Student: What surface does this minibinder cover on its target, an 8-oxo-dGTP diphosphatase from Actinomycetes?

The target is: MTISADDSGPVRIVPAVLRDGDRVLLCHRSAGRRWYPDVWDLPGGHVEEGEDPKESLVRELREELGITASEPSSPPMHEIRTATFDMQIWLVDRWTGTPVNAAPDEHDAVAWFETSDLDSLRLAHESYLSMLTAVLVT

The starting binder, 90 residues long, is: GPLSLGVDEEKLKEELKKKGAKLMIVANEEGLQYLIILKRKNYTEEALKKMEEVAKEIEEEAKKEGLEVKVKILNFERYIHATVQIRKKQ

The two are predicted to dock like this:
Amino acid sequence: MTISADDSGPVRIVPAVLRDGDRVLLCHRSAGRRWYPDVWDLPGGHVEEGEDPKESLVRELREELGITASEPSSPPMHEIRTATFDMQIWLVDRWTGTPVNAAPDEHDAVAWFETSDLDSLRLAHESYLSMLTAVLVT
Amino acid sequence: GPLSLGVDEEKLKEELKKKGAKLMIVANEEGLQYLIILKRKNYTEEALKKMEEVAKEIEEEAKKEGLEVKVKILNFERYIHATVQIRKKQ
Repeated sequence: MTISADDSGPVRIVPAVLRDGDRVLLCHRSAGRRWYPDVWDLPGGHVEEGEDPKESLVRELREELGITASEPSSPPMHEIRTATFDMQIWLVDRWTGTPVNAAPDEHDAVAWFETSDLDSLRLAHESYLSMLTAVLVT
Repeated sequence: GPLSLGVDEEKLKEELKKKGAKLMIVANEEGLQYLIILKRKNYTEEALKKMEEVAKEIEEEAKKEGLEVKVKILNFERYIHATVQIRKKQ
């Protein structure tokens, strides 16, 4: 689906669900962000030209959270597709380092949430509530 | 080790919890963040005052220790949250 620079297709995005016990990590997008300001979102970002999606995932988690994640061994746990982007969401259970807000220009908070915390949050995508609730049950 | 302040985090968590708010903390060597969330279903003026008081206490301690600090309080339909982002000065 590529015939020119305008036909490069949807932007590929690789968000990560970091799971630690009964909690998942979310990042609050700052008010100045062009897309989805002031919502809780998964960490992650764009797949850059020439990158494997898992390489992009590891790079983004280092940049945003200051951690070194292991590449996921399972297929993406969830996908959200629109005309403008294709999000493949990966479960990440293993990393070294302690996650913190390492990208303060992009996020104004990061936090670990239990299932009971999620239903009141402004989330970046409507499917996140059911998806994150499901991952914390298993 | 992780960046820390001279505040009693467990005491602050308990005080906020008594008012219906939740304090969450993340830290590593580079940064420290306090996040307080108050759900609208738990809202009272007393809870909001406590949230603001704790955020201010953390901000003042960070400045006293020579750290950079940014405080934001954001109001949303279902909750209010306050963040205190702390980093070492350049």

Tutor: It lays a four-stranded sheet across target strands, loops and a short helical stretch, where hydrophobic side chains lie among charged ones. Every structure and outcome here is computed, not measured.

Student: What do the binder substitutions K22R and R87M do in the first round?

Tutor: They bring a large predicted loss. In the parent, the best design so far, K22 on strand 1 forms a salt bridge with target D117, while R87 grazes target P104. The variant cannot be placed reliably, so neither substitution can be singled out.

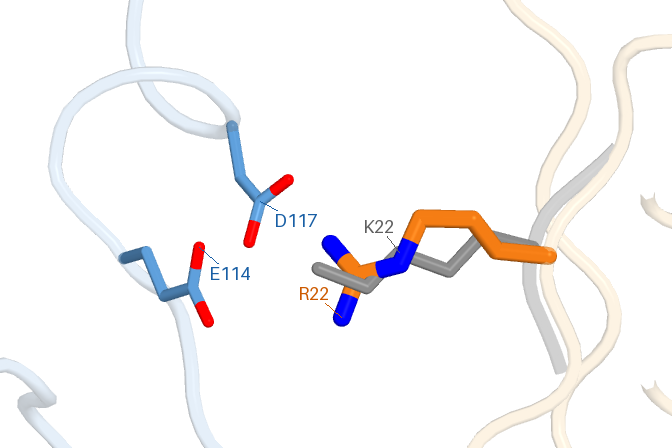
K22R is overlaid on the parent's pose near target E114 and D117, with the old side chain gray, the new one orange and target residues blue. Throughout, dashed lines are the polar contacts of just the one model drawn; the text follows the consensus of the predictions, so the two can differ.

Student: What about F76W and R78V, in a binder loop?

Tutor: Predicted affinity is far lower, with no dependable pose. The parent's F76 rests against target H28, D38 and R122, and its R78 hydrogen-bonds to the target backbone at D119. Tryptophan may be too bulky, and valine's side chain cannot make that bond.

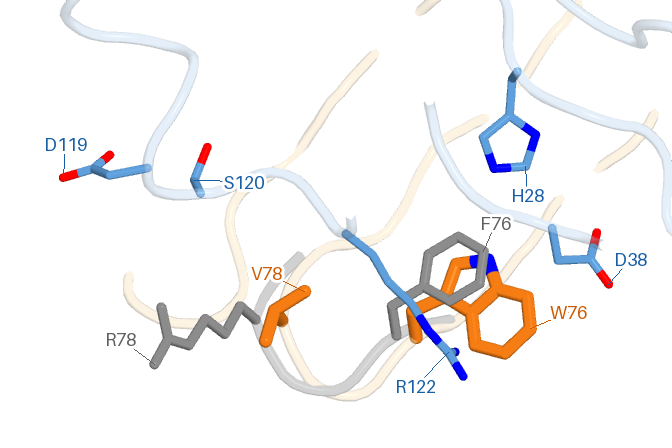
F76W and R78V are shown with target H28, D38, D119, S120 and R122.

Student: And K39P with T83V?

Tutor: By the model, this variant is far less likely to bind, and its position is uncertain. The parent's K39, on strand 2, bonds to the backbone of target S116, while T83 hardly reaches the target. Proline lacks a backbone NH and may disrupt the strand.

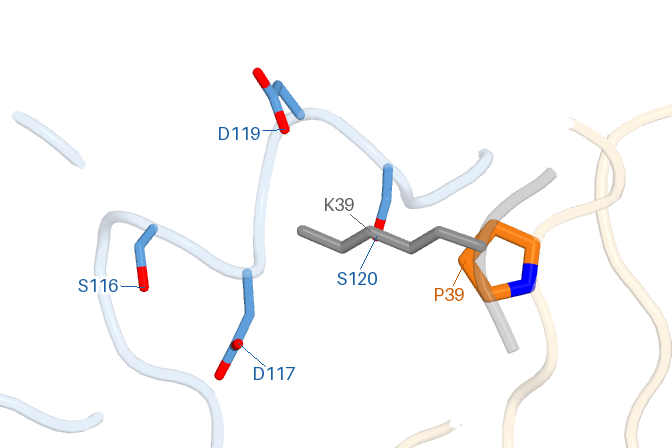
K39P is shown with target S116, D117, D119 and S120.

Student: How do V26L and K39E fare?

Tutor: The modelled interface deteriorates sharply, leaving no clear pose. The parent's V26 touches target V100 and V110. Leucine adds bulk there, while glutamate brings negative charge near target D117 and D119. Repulsion is plausible, but this pair cannot establish it.

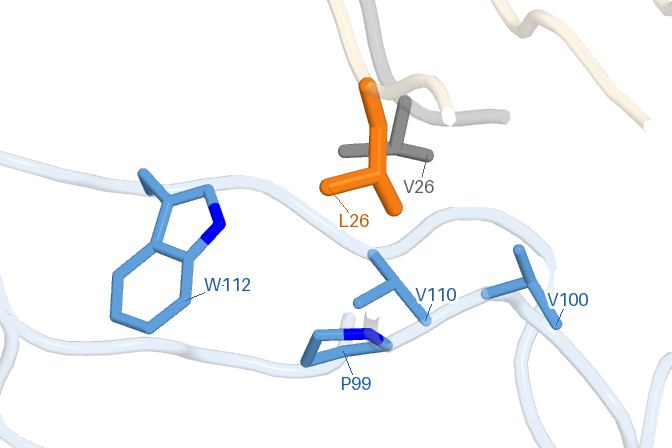
V26L is shown with target P99, V100, V110 and W112.

Student: What happens with L35M and K39Q?

Tutor: The design is predicted to bind far worse, without a trustworthy pose. It replaces both the leucine against target W40 and the lysine beside target S120. Three losses now share the removal of binder K39, which suggests it matters, though it never changes alone.

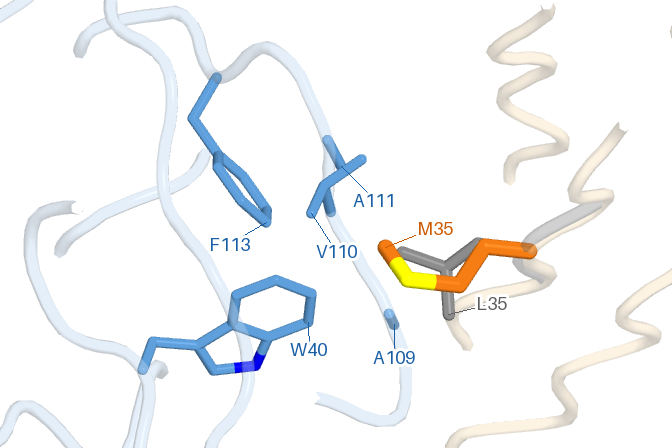
L35M is overlaid on the parent's pose near target W40, A109 and F113.

Student: And Q33E with R78N?

Tutor: Predicted affinity is about the same, so the parent stays. Binder E33 keeps glutamine's contacts with target A109 and V110 and adds a hydrogen bond to N101. Binder N78 loses the bond to target D119, which pairs with binder K39 instead, and binder V26 loses its packing. These changes may cancel.

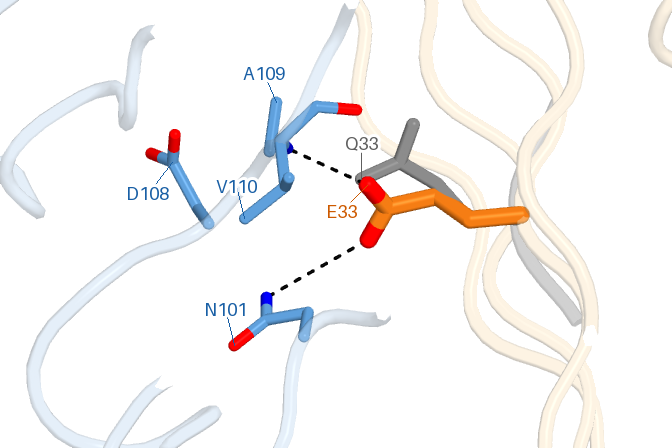
Q33E is shown with target N101, D108, A109 and V110.

Student: What comes of F76E and Y79E?

Tutor: A large predicted loss. Binder E76 only brushes target D38. Binder E79 keeps tyrosine's hydrogen bond to target W40 but loses its packing against S120 and L121. Carboxylates probably replace these rings poorly, being smaller and costly to bury.

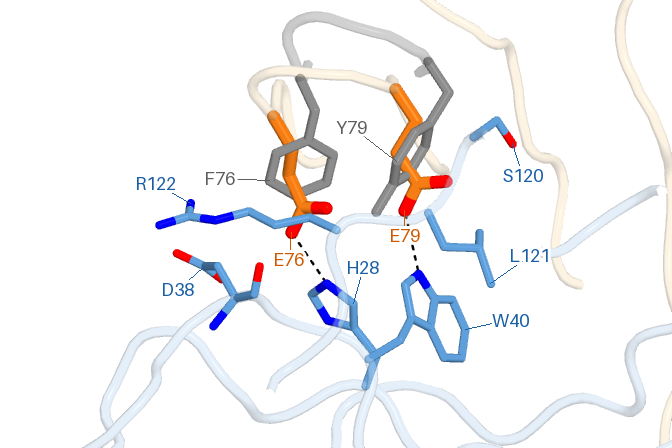
F76E and Y79E are shown with target H28, D38, W40, S120 and L121.

Student: What about A27G and G31I?

Tutor: The modelled interface improves, and this becomes the parent. On strand 2, I31 packs against target V100, which glycine scarcely reached, while position 27 stays peripheral. Binder L35 gains contact with target A109, although binder V26 loses its packing. Covering the hydrophobic V100 is a plausible cause, but the substitutions are not separated.

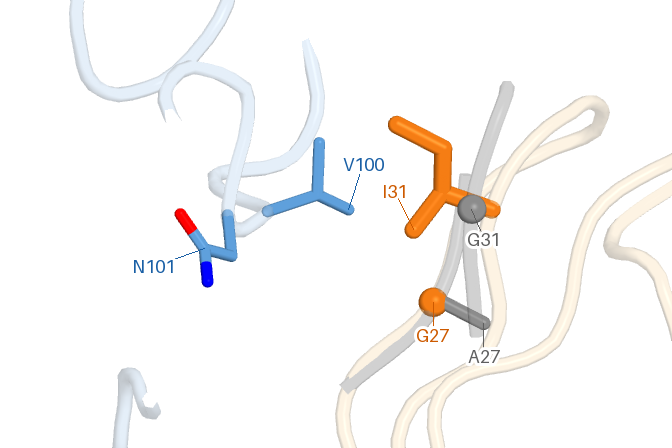
A27G and G31I are shown with target V100 and N101.

Student: How do I31V and H81F compare with that parent?

Tutor: There is essentially no predicted change, and neither is kept. Valine still covers target V100, and phenylalanine, on strand 4, meets target H28 and W40 as histidine does. Each seems similar enough to do the same job.

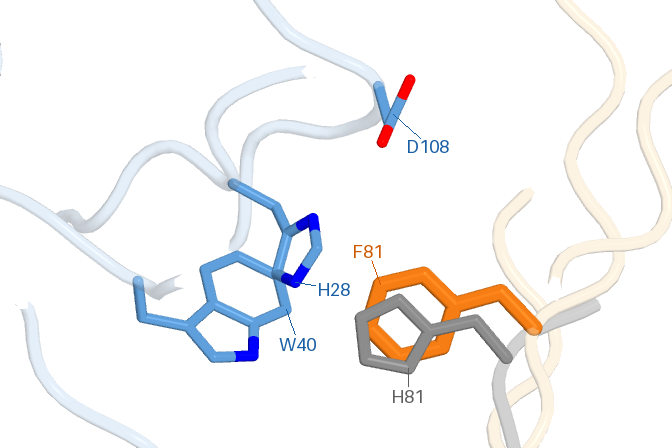
H81F is shown with target H28, W40 and D108.

Student: And G27Q with Y79S?

Tutor: Predicted affinity is lower. Binder position 27 remains marginal. The parent's Y79 lies against target L121 and R122, whereas serine offers only a hydrogen bond to the S120 backbone. Losing the ring's packing is the likelier cause.

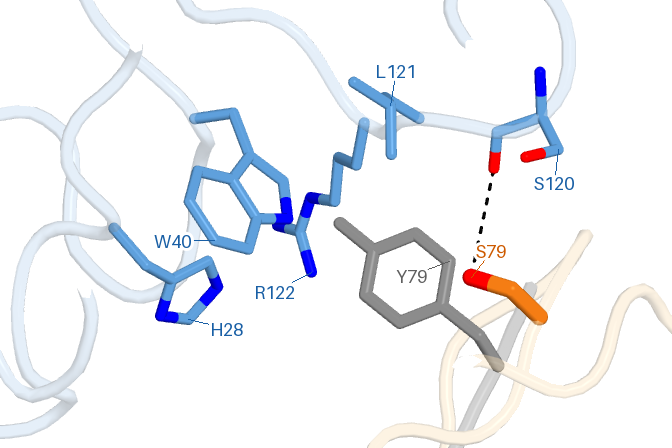
Y79S is shown with target W40, S120, L121 and R122.

Student: What does the round with K22N and N28M give?

Tutor: A steep predicted loss, with no reliable placement. Neutral asparagine cannot keep the salt bridge to target D117, and methionine puts a longer side chain where binder N28 meets target V100. Either could be responsible.

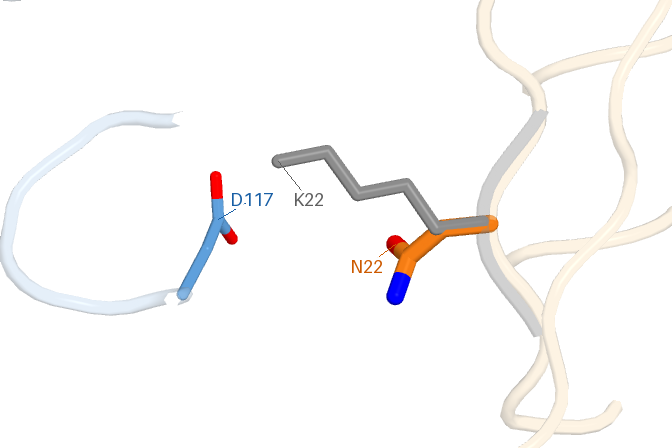
K22N is overlaid on the parent's pose beside target D117.

Student: What if V26L and H81F come together?

Tutor: The design is predicted to bind better, and both are carried forward. Binder L26 reaches target P99, V100 and V110, a hydrophobic patch that valine only skims in the parent. Binder F81 keeps contact with target H28, though not W40. Leucine's extra reach may explain the gain. Its earlier appearance in a loss involved K39E and a different parent.

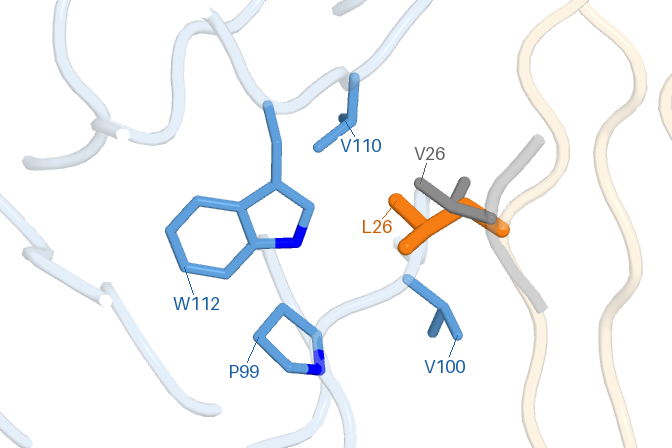
V26L is shown with target P99, V100, V110 and W112.

Student: How about G27K and R78F?

Tutor: The modelled interface deteriorates. Binder K27 adds no firm contact. The parent's R78 lies against target L121 and bonds to its backbone, while phenylalanine makes no lasting contact, perhaps because its ring cannot donate that hydrogen bond.

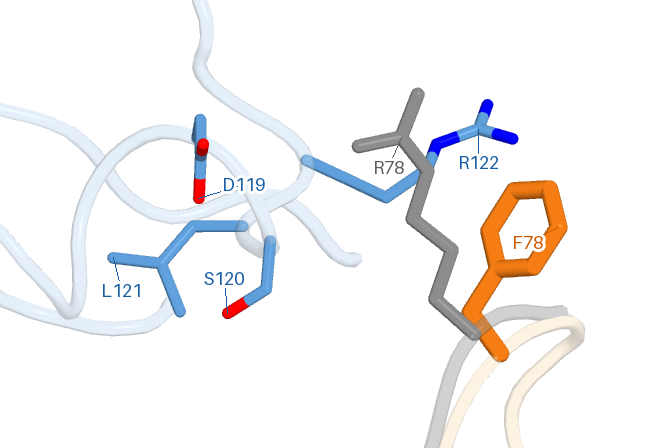
R78F is shown with target D119, S120, L121 and R122.

Student: And K18E with E61R, in the binder's helices?

Tutor: They give a predicted gain and join the parent. Neither position touches the target steadily, before or after, and binder M24 loses its contact with target F113. The contacts do not explain this result.

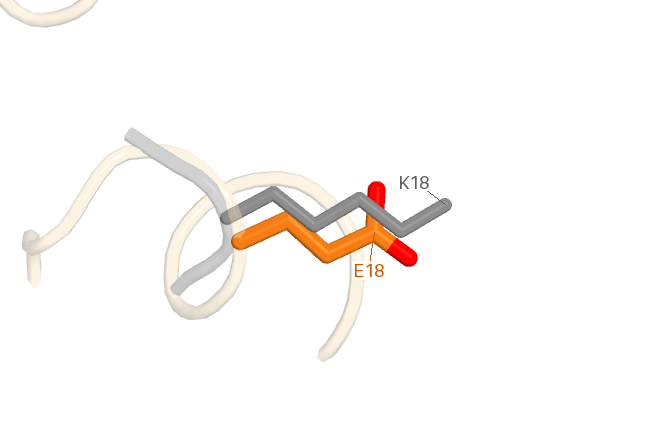
K18E is shown with no target residue close enough to draw.

Student: What follows from K22H and I31Y?

Tutor: Binding is far less likely, by the model. Binder H22 loses the salt bridge to target D117, probably because histidine is shorter and mostly neutral. Tyrosine still covers target V100 but trades A102 for N101. A salt bridge from binder E77 to target R122 also disappears, so the cause may be shared.

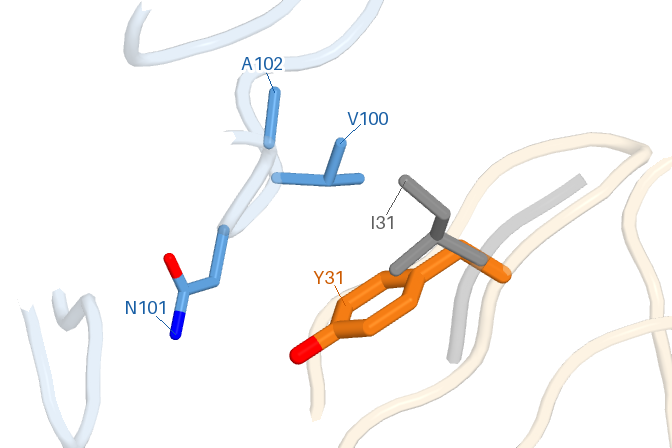
I31Y is shown with target V100, N101 and A102.

Student: What about Y79H and Q85R, both on strand 4?

Tutor: The variant is predicted to bind worse. Histidine stays against target L121 but lacks tyrosine's hydrogen bonds to W40 and the R122 backbone, perhaps for want of reach. Arginine exchanges glutamine's bond to the target backbone at D108 for one at N101, and touches P104. Binder E77 also sits near the like-charged target D38.

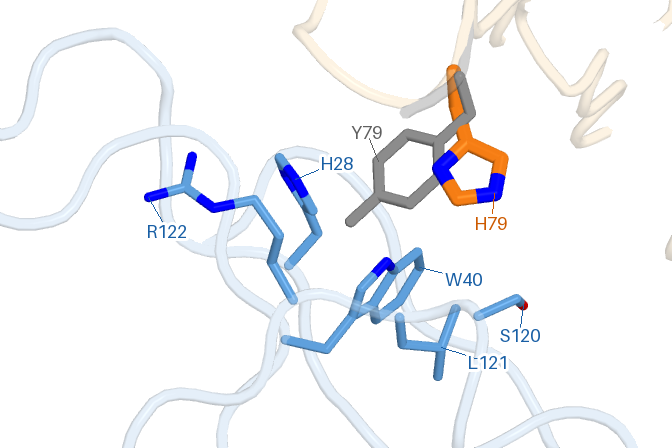
Y79H is shown with target W40, S120, L121 and R122.

Student: And R78W with Y79K?

Tutor: Predicted affinity is much lower. Tryptophan still leans on target R122, with its backbone bond moving from L121 to S120. Lysine only grazes the site tyrosine fills, and binder E77 loses its salt bridge. A flexible, charged chain seems a poor replacement for that ring.

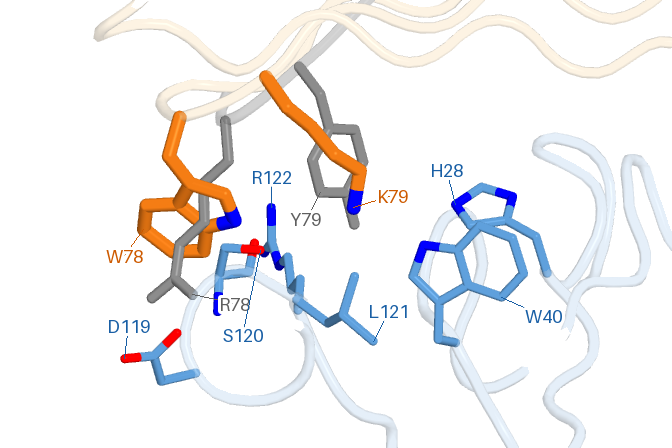
R78W and Y79K are shown with target W40, S120, L121 and R122.

Student: How do K39R and E77Y do?

Tutor: The modelled interface deteriorates greatly. Arginine gains a salt bridge to target D117, but tyrosine replaces the one to target R122 with packing against L121 and R122. Binder R78 and Y79 both lose their bonds to the target backbone, suggesting that the new contacts cannot repay a disturbed loop.

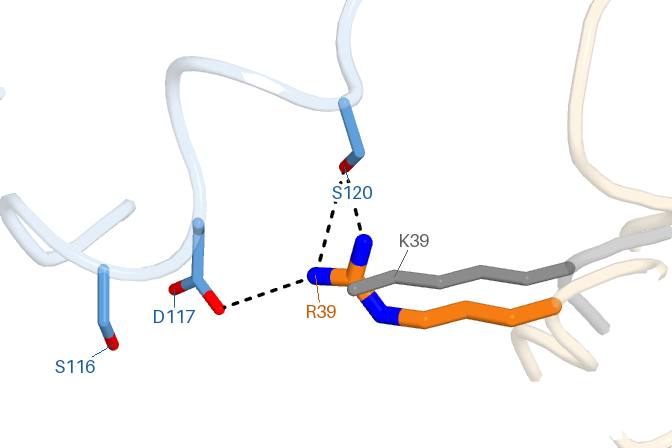
K39R is shown with target S116, D117 and S120.

Student: What about L35Q and R78N?

Tutor: The predicted loss is large, and no convincing pose emerges. Glutamine puts a polar group where leucine meets target A109, and asparagine shortens the side chain that reaches target L121 and R122. R78N was tolerated alongside Q33E, which casts suspicion on L35Q, although the parent differed.

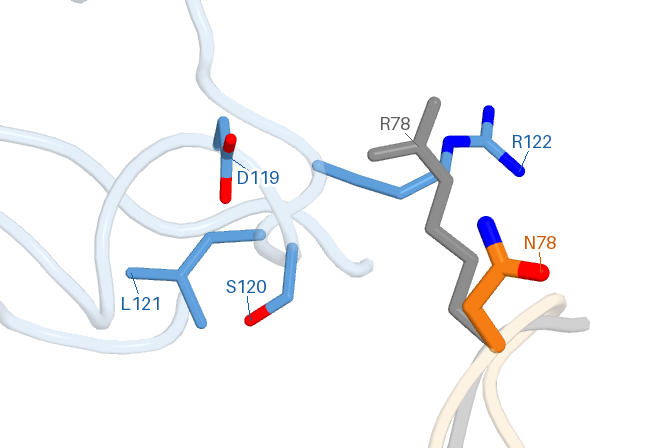
R78N is overlaid on the parent's pose near target D119, S120, L121 and R122.

Student: Which design is best overall?

Tutor: The one carrying K18E, V26L, A27G, G31I, E61R and H81F. It is predicted to bind far better than the start, and its interface is modelled with confidence.

Its sequence is: GPLSLGVDEEKLKEELKEKGAKLMILGNEEILQYLIILKRKNYTEEALKKMEEVAKEIEERAKKEGLEVKVKILNFERYIFATVQIRKKQ

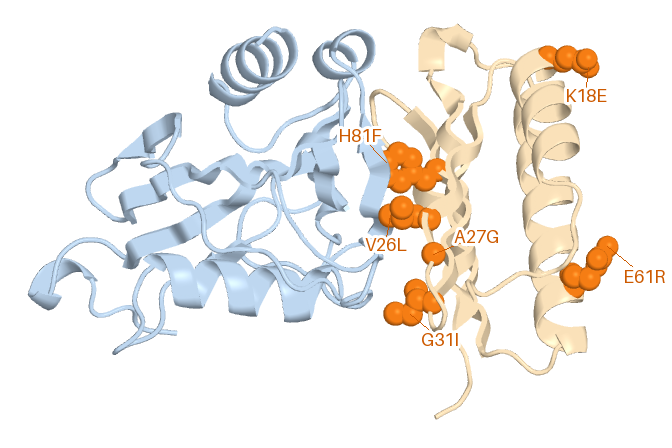
The final complex is shown with the target pale blue, the binder pale orange and side chains that differ from the start as orange spheres.

Student: So what does this target want from a binder?

Tutor: Substitutions come in pairs here, so individual roles are inferred. The predictions favor aliphatic side chains over the target's hydrophobic patch: binder L26 and I31 around target V100, and binder L35 against target A109. They also favor rings at binder positions 76, 79 and 81, around target H28 and W40. Tyrosine suits 79, where it both packs and hydrogen-bonds, while 81 accepts histidine or phenylalanine.

Around that core, the favored design pairs binder K22, K72 and E77 with target D117, D108 and R122, respectively. It keeps binder K39 beside target S120, and binder Q33, R78 and Q85 bonded to the target backbone. The predictions argue against replacing binder K22 or K39, even with arginine, against making position 35 polar, and against trading the rings at 76 and 79 for small or charged side chains.